# Mutations in a nanobody directed at bovine interferon beta-2

Target, interferon beta-2 from Bos taurus: RSYSLLRFQQRRSLALCQKLLRQLPSTPQHCLEARMDFQMPEEMKQAQQFQKEDAILVIYEMLQQIFNILTRDFSSTGWSETIIEDLLEELYEQMNHLEPIQKEIMQKQNSTMGDTTVLHLRKYYFNLVQYLKSKEYNRCAWTVVRVQILRNFSFLTRLTGYLRE

Starting nanobody (VHH): QLQLQESGPGLVKPSETLSLTCTVSGGSSSRVFAAVGWIRQPPGKGLEWIGHIFAGRNTNYNPSLENRVTISVDTSKNQFSLKLSSVTAADTAVYYCARGSLASIGSSEPRIAYRGQGTLVTVSS

Computed backbone of the complex, before any changes:
Amino acid sequence: RSYSLLRFQQRRSLALCQKLLRQLPSTPQHCLEARMDFQMPEEMKQAQQFQKEDAILVIYEMLQQIFNILTRDFSSTGWSETIIEDLLEELYEQMNHLEPIQKEIMQKQNSTMGDTTVLHLRKYYFNLVQYLKSKEYNRCAWTVVRVQILRNFSFLTRLTGYLRE
Amino acid sequence: QLQLQESGPGLVKPSETLSLTCTVSGGSSSRVFAAVGWIRQPPGKGLEWIGHIFAGRNTNYNPSLENRVTISVDTSKNQFSLKLSSVTAADTAVYYCARGSLASIGSSEPRIAYRGQGTLVTVSS
Repeated sequence: RSYSLLRFQQRRSLALCQKLLRQLPSTPQHCLEARMDFQMPEEMKQAQQFQKEDAILVIYEMLQQIFNILTRDFSSTGWSETIIEDLLEELYEQMNHLEPIQKEIMQKQNSTMGDTTVLHLRKYYFNLVQYLKSKEYNRCAWTVVRVQILRNFSFLTRLTGYLRE
Repeated sequence: QLQLQESGPGLVKPSETLSLTCTVSGGSSSRVFAAVGWIRQPPGKGLEWIGHIFAGRNTNYNPSLENRVTISVDTSKNQFSLKLSSVTAADTAVYYCARGSLASIGSSEPRIAYRGQGTLVTVSS
């Protein structure tokens, strides 16, 4: 199955998402003492070994998780609601493009590598949400999470490269 | 330009189900359906949020109505719908379909980004 159109659409979408996220204010100086480092699952270091279908499952999961995070209360940040609105709309559209393909893969594929990676991603994103909650969604916690989401988009851009013919 | 248009019966008998459809037209994109829902204005009262559906399938209904409300989406027809069961005269209102602001979706009452012109539904024998 060819994923060339999907690859093109996703890469363009991810570039826009990164651009939008970078327009939000950078980390305030007083937030440096609240810095946290969240590590993505080890499997992501070996993403070049993913089958095309596993990459799609991972991309879909990551987009859903980022959407989920960005719908949480960011009012403490003073971030532009227009920028967040545009970002969420873009994520929603790309999830819609992936959803029928992801469902077809889940019906046909009995891969444990893709399933295990998705479970580890869910833990990583659960930890990001728990961090936000533990900080009562304050501005500094959001700046840490923004950095993580930017790294996530960079990784997602690399994953779309594995959707080649 | 994006338009939201309500349609459905203007008169509903008590105890029956009120059923409305919102049709999305104009230079619209599939992105409208990221957060869609319904509001109403009873005679002489302010706007009352009914509920919305977002991220394709997540629903958030007004707790006072949640047992009687269903909101559904049919993107293939560019439509979404409201069903309100077991209506009484208290359900007489102008009903508006709406697109909610995604940036406020995490709140208990998401802000309305756009709405239709409204349609009066009267519950009467």

The site was mostly helical. Target E81, E85, E89, E90 and E93 formed an acidic stripe beside a largely nonpolar patch comprising F67, T71, F74, I84, L88, Y92 and M95. Numbering is sequential along each chain and follows no antibody scheme.

All structures and effects described here are computed predictions, unverified by experiment. Each mutant was made from, and compared with, the best design so far, called the template. Mutations always refer to the binder.

## A34F

The predicted affinity of A34F came out behind the template's. In CDR1, alanine had rested against target Y92; phenylalanine also reached E85, L88 and E89. The binder shifted, however, breaking the salt bridges from its R31 to target E90 and its R99 to target E89. The ring was probably too bulky for the original fit.

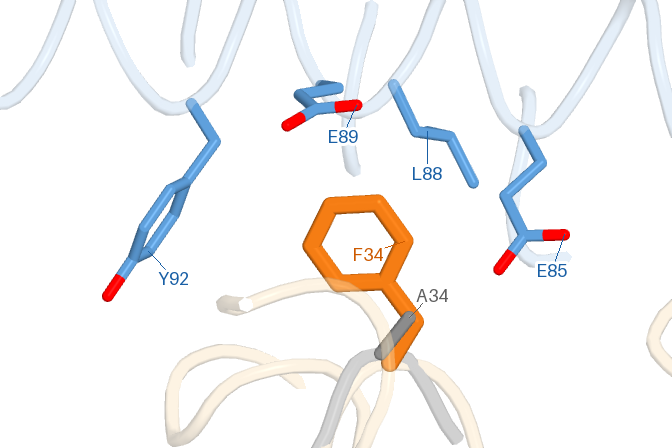
A34F, with the old binder laid onto the new pose, showing the old side chain in gray, the new in orange, and target E85, L88, E89 and Y92 in blue. Dashes in these pictures mark polar contacts in a single prediction; some don't hold up in repeat predictions, and the text doesn't count them.

## F33M+A113K

F33M+A113K was expected to leave the complex about as strong as before. CDR1 residue 33 grazed target Y92 in either form. In CDR3, lysine paired with target E85 and E89 where alanine had made no steady contact, but losses elsewhere, including binder I105 against target T71, may have offset this.

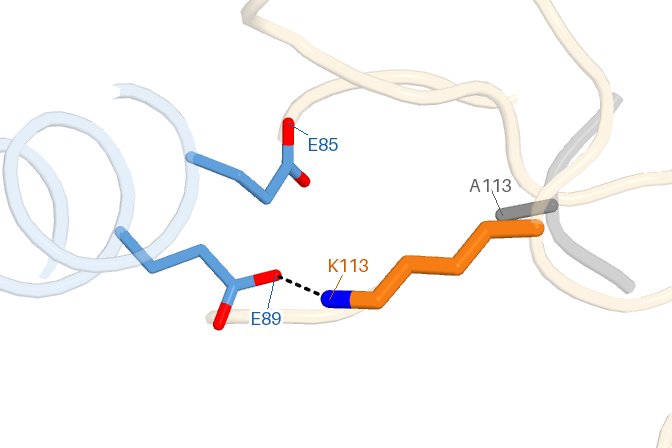
A113K with target E85 and E89.

## G106N

G106N was kept as the new template, with slightly better predicted binding. Glycine in CDR3 had only brushed target T71, whereas asparagine hydrogen-bonded to its side chain and backbone. An amide can both donate and accept hydrogen bonds, which plausibly suited this polar spot.

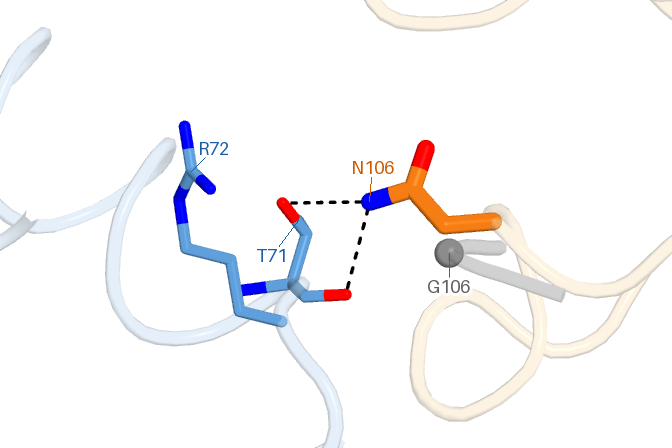
G106N with target T71 and R72.

## A55Y

In modelled affinity, A55Y fell far behind the template. The CDR2 alanine had lain against target F67; tyrosine added L88 and Y92 and hydrogen-bonded to E89. The binder moved, and CDR1 lost contacts with target E90 and Y92, suggesting that accommodating the ring this way cost more than it returned.

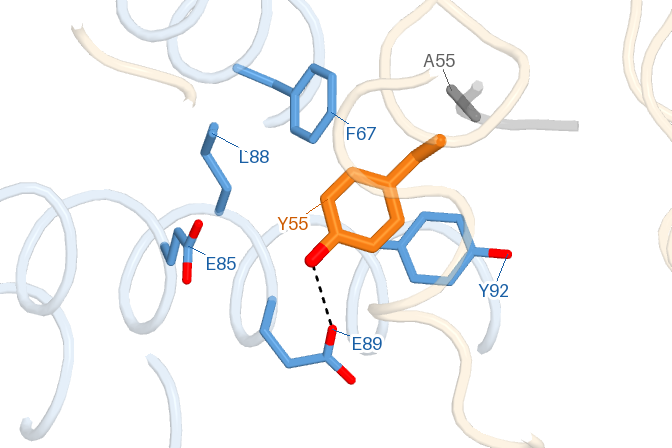
A55Y with target F67, E85, L88, E89 and Y92.

## F54D

F54D was expected to weaken the complex greatly. The CDR2 phenylalanine had only skimmed target F67, yet with aspartate the binder could not be placed reliably. A carboxylate probably sat poorly beside a nonpolar patch on an acidic face, and the ring may also have supported its own loop.

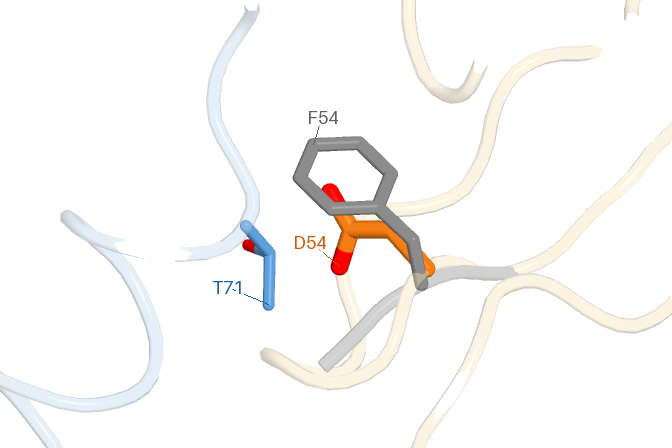
F54D with target T71, the old binder laid onto the new pose.

## S30N

S30N was dropped, with worse predicted binding. Both CDR1 side chains made only glancing contact with target Y92, E93 and N96. A hydrogen bond from the backbone of binder F33 to target Y92 disappeared, so a disturbed loop was a possible cause.

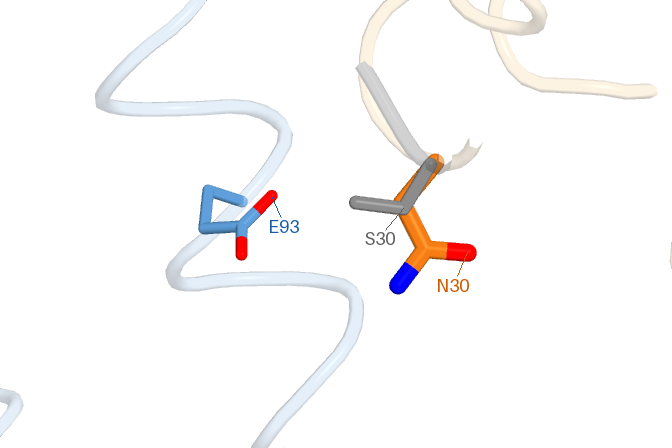
S30N with target E93.

## R111N

The computed affinity of R111N came out far below the template's. The CDR3 arginine had formed a salt bridge with target E81, and the mutant had no dependable binding orientation. That charge pair likely anchored one end of the interface, a role a short, neutral amide could not fill.

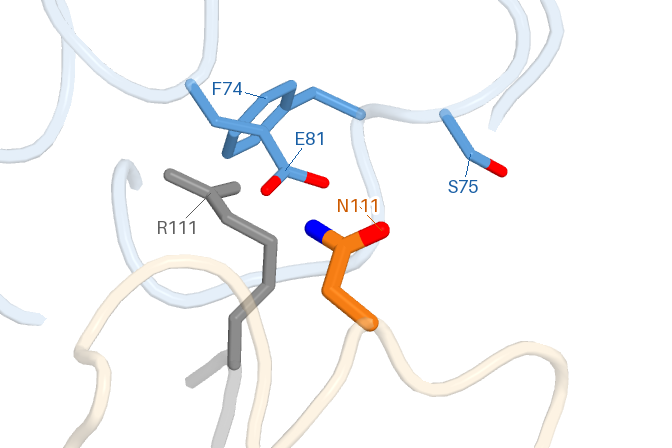
R111N with target F74, S75 and E81, the old binder laid onto the new pose.

## N106L

N106L was predicted to weaken the complex severely. Leucine resembles asparagine in size, but its side chain could not reproduce the hydrogen bonds to target T71, and no convincing docked arrangement remained.

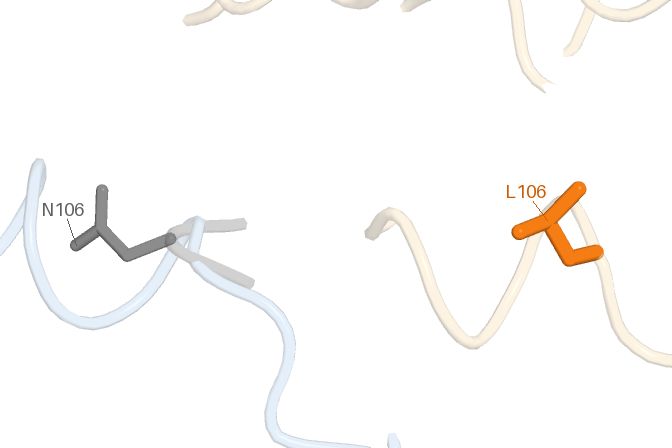
N106L, the old binder laid onto the new pose, with no target residue near enough to draw.

## N106T

N106T was discarded, its modelled binding far worse. The bonds to target T71 again gave way to an uncertain placement. Polarity alone seemed insufficient: threonine is shorter and β-branched, and may have resisted a backbone shape that asparagine and glycine adopt readily.

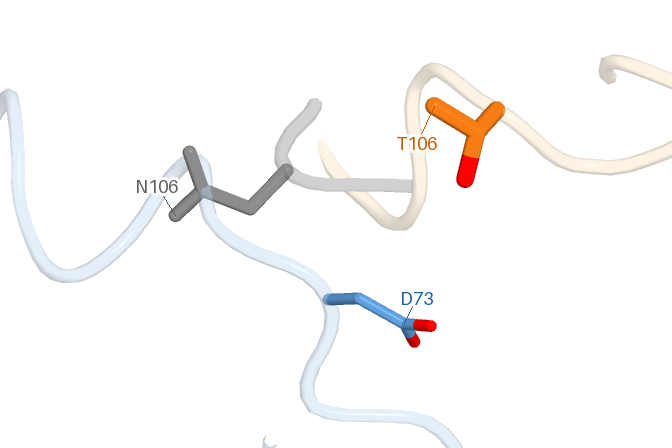
N106T with target D73, the old binder laid onto the new pose.

## S104T

S104T came out ahead in predicted affinity and became the template. Serine in CDR3 had lacked a steady partner, and threonine just reached target E81, while binder R57 lost its salt bridge to target E99. These contacts did not explain the gain; the added methyl group may have steadied the loop.

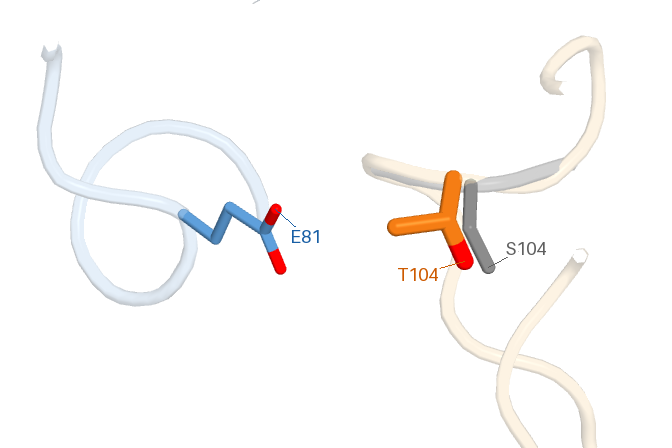
S104T with target E81.

## R31F+F54T

R31F+F54T was expected to weaken the complex. Binder R31 had formed salt bridges with target E89, E90 and E93; phenylalanine instead leaned on E85, L88, E89 and Y92. Binder F54, by now seated against target F67 and T71, gave way to a threonine with no steady contact. New hydrogen bonds from CDR1 serines apparently did not compensate, and neither mutation could be singled out.

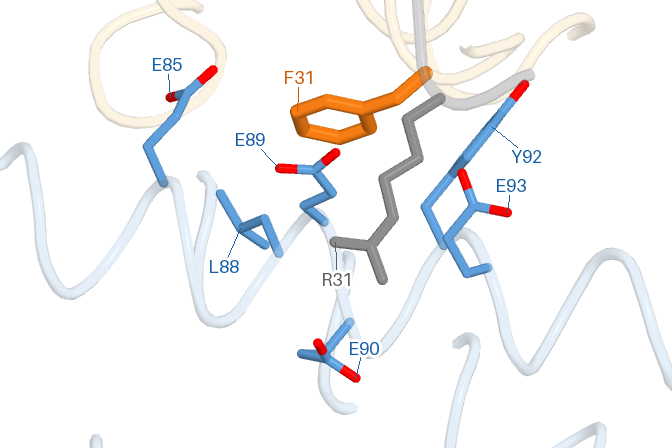
R31F with target E85, L88, E89, E90, Y92 and E93.

## N106G

The reversion N106G was set aside, its predicted binding probably worse. Hydrogen bonds to target T71 were replaced by a faint touch, consistent with the slight advantage asparagine had shown earlier.

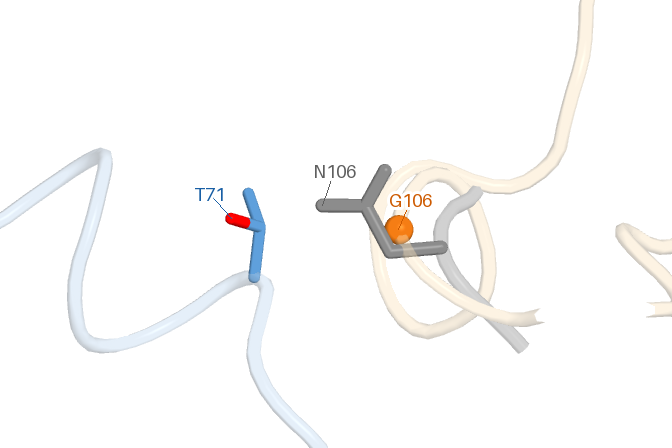
N106G with target T71.

## N60Y+N106G

The computed affinity of N60Y+N106G trailed the template's by a wide margin. The bonds to target T71 were lost again, along with contacts from binder R31 to target E93 and binder A103 to target I84. CDR2 residue 60 had no steady target contact in either form. Comparison with N106G alone suggested that tyrosine added an indirect penalty.

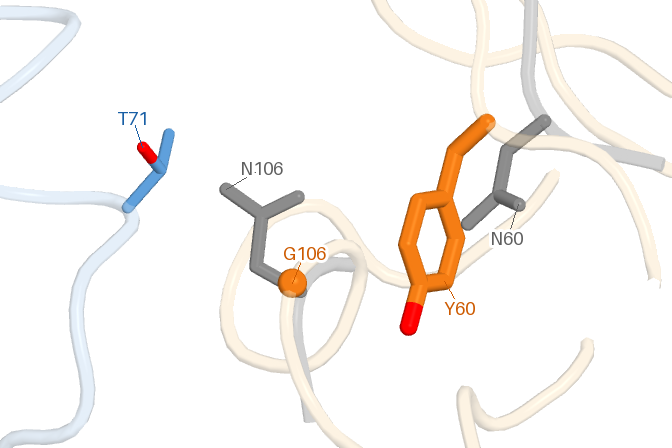
N60Y+N106G with target T71.

## G100L

G100L was expected to strengthen the complex and was carried forward. Both residues at this CDR3 position scarcely met target E85, so the contacts offered no explanation. Replacing a flexible glycine may have helped hold the loop in its binding shape.

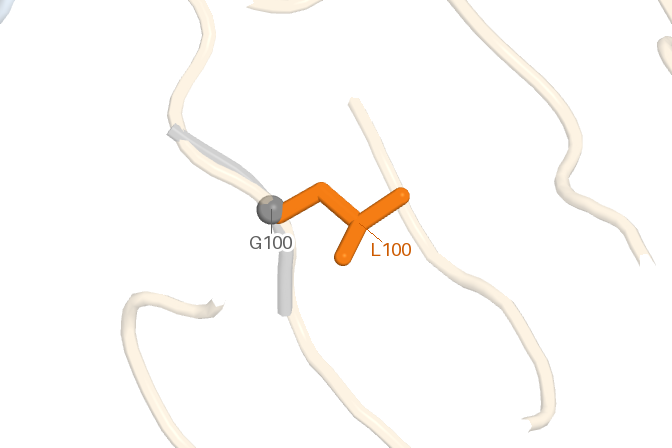
G100L, with no target residue near enough to draw.

## A55Y+A113K

A55Y+A113K became the template, with better predicted binding. Binder A55 had by now only grazed target F67 and Y92; tyrosine settled against both and against M95, a nonpolar setting suited to a ring. Binder K113, unlike the alanine before it, formed salt bridges with target E85 and E89.

Tyrosine alone had been strongly unfavorable, and lysine with F33M had been neutral. This time no contacts were lost elsewhere. Either the pairing or the intervening CDR3 mutations may have let the ring fit, so neither mutation earned sole credit.

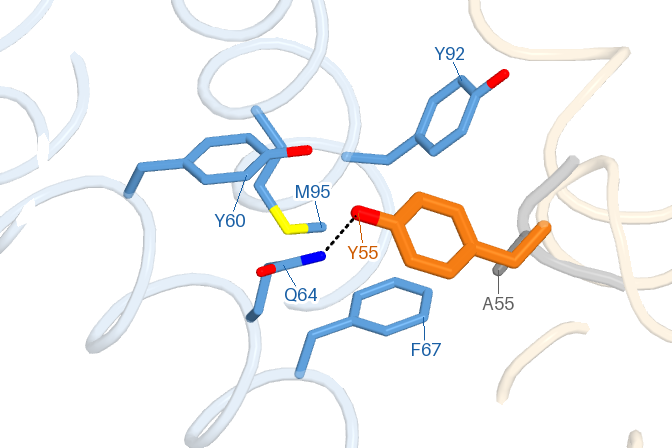
A55Y with target Y60, Q64, F67, Y92 and M95.

## F33T

F33T finished far behind the template in modelled affinity. Residue 33 still only brushed target Y92, but binder R31 lost its salt bridges to target E90 and E93, and binder F54 left target T71. Nearby serines gained hydrogen bonds, suggesting that the small, branched residue had rearranged CDR1.

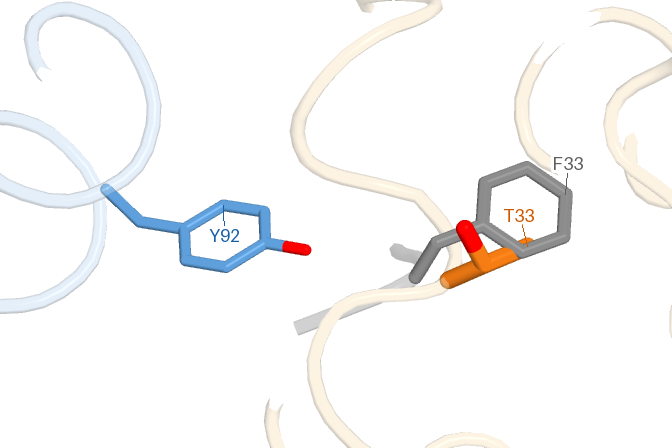
F33T with target Y92.

## L100N+K113H

L100N+K113H was expected to leave binding essentially unchanged, and the template stood. Residue 100 stayed at the fringe of target E85. Histidine lay against that glutamate without lysine's salt bridges, while binder Y55 gained a hydrogen bond to target Y60 and contact with Q64. The bridges were apparently dispensable or compensated.

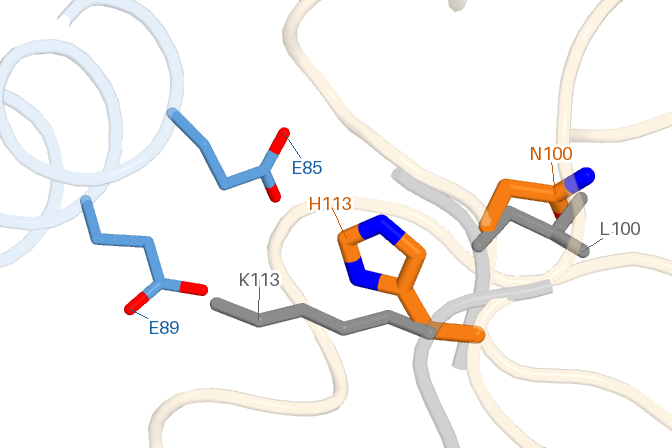
L100N+K113H with target E85 and E89.

## F33M

F33M brought neither gain nor loss in predicted binding and was not retained. Methionine kept the light touch on target Y92, and no contacts were lost. Set beside F33T, this suggested that position 33 needed a sizeable hydrophobic side chain, though not necessarily a ring.

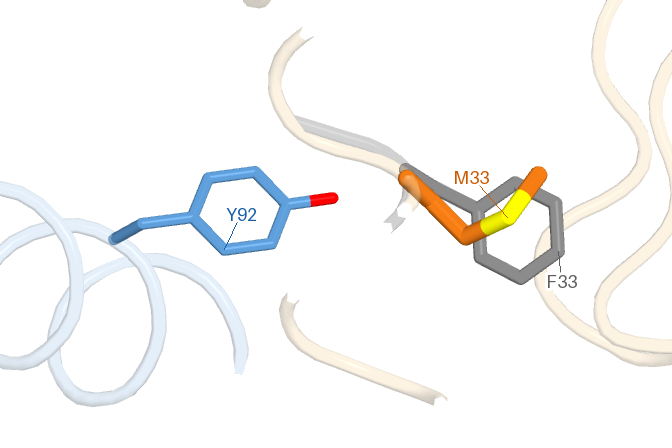
F33M with target Y92.

## The resulting design

The best design carried A55Y+G100L+S104T+G106N+A113K and was predicted to bind far better than the starting nanobody, with a confidently modelled interface.

Final sequence: QLQLQESGPGLVKPSETLSLTCTVSGGSSSRVFAAVGWIRQPPGKGLEWIGHIFYGRNTNYNPSLENRVTISVDTSKNQFSLKLSSVTAADTAVYYCARLSLATINSSEPRIKYRGQGTLVTVSS

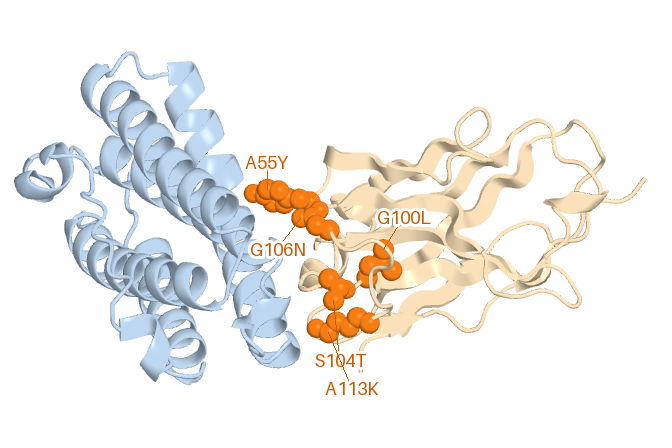
The whole final complex, with the target in pale blue, the binder in pale orange and the side chains that differ from the start as orange spheres.

## What this target wants from a binder

The predictions favored positive charge along the acidic stripe: binder R31 facing target E89, E90 and E93, binder R99 facing target E85 and E89, and notably binder R111 facing target E81. Binder K113 joined this network but appeared replaceable. Target E85 also accepted hydrogen bonds from binder S101 and the backbones of L102 and A103.

Over the nonpolar patch, the favored design placed binder F54, L102, A103 and I105, with Y55 helpful only as part of a later double mutant. Asparagine was preferred at binder 106, opposite target T71. Binder positions with little contact mattered too, favoring phenylalanine or methionine at 33, leucine over glycine at 100, and threonine over serine at 104.

The predictions disfavored a ring at binder 34, aspartate at 54, leucine or threonine at 106, threonine at 33, asparagine at 30 or 111, the R31F+F54T pair, and probably tyrosine at 60. Added bulk fared poorly when it displaced the binder, even though it made new contacts.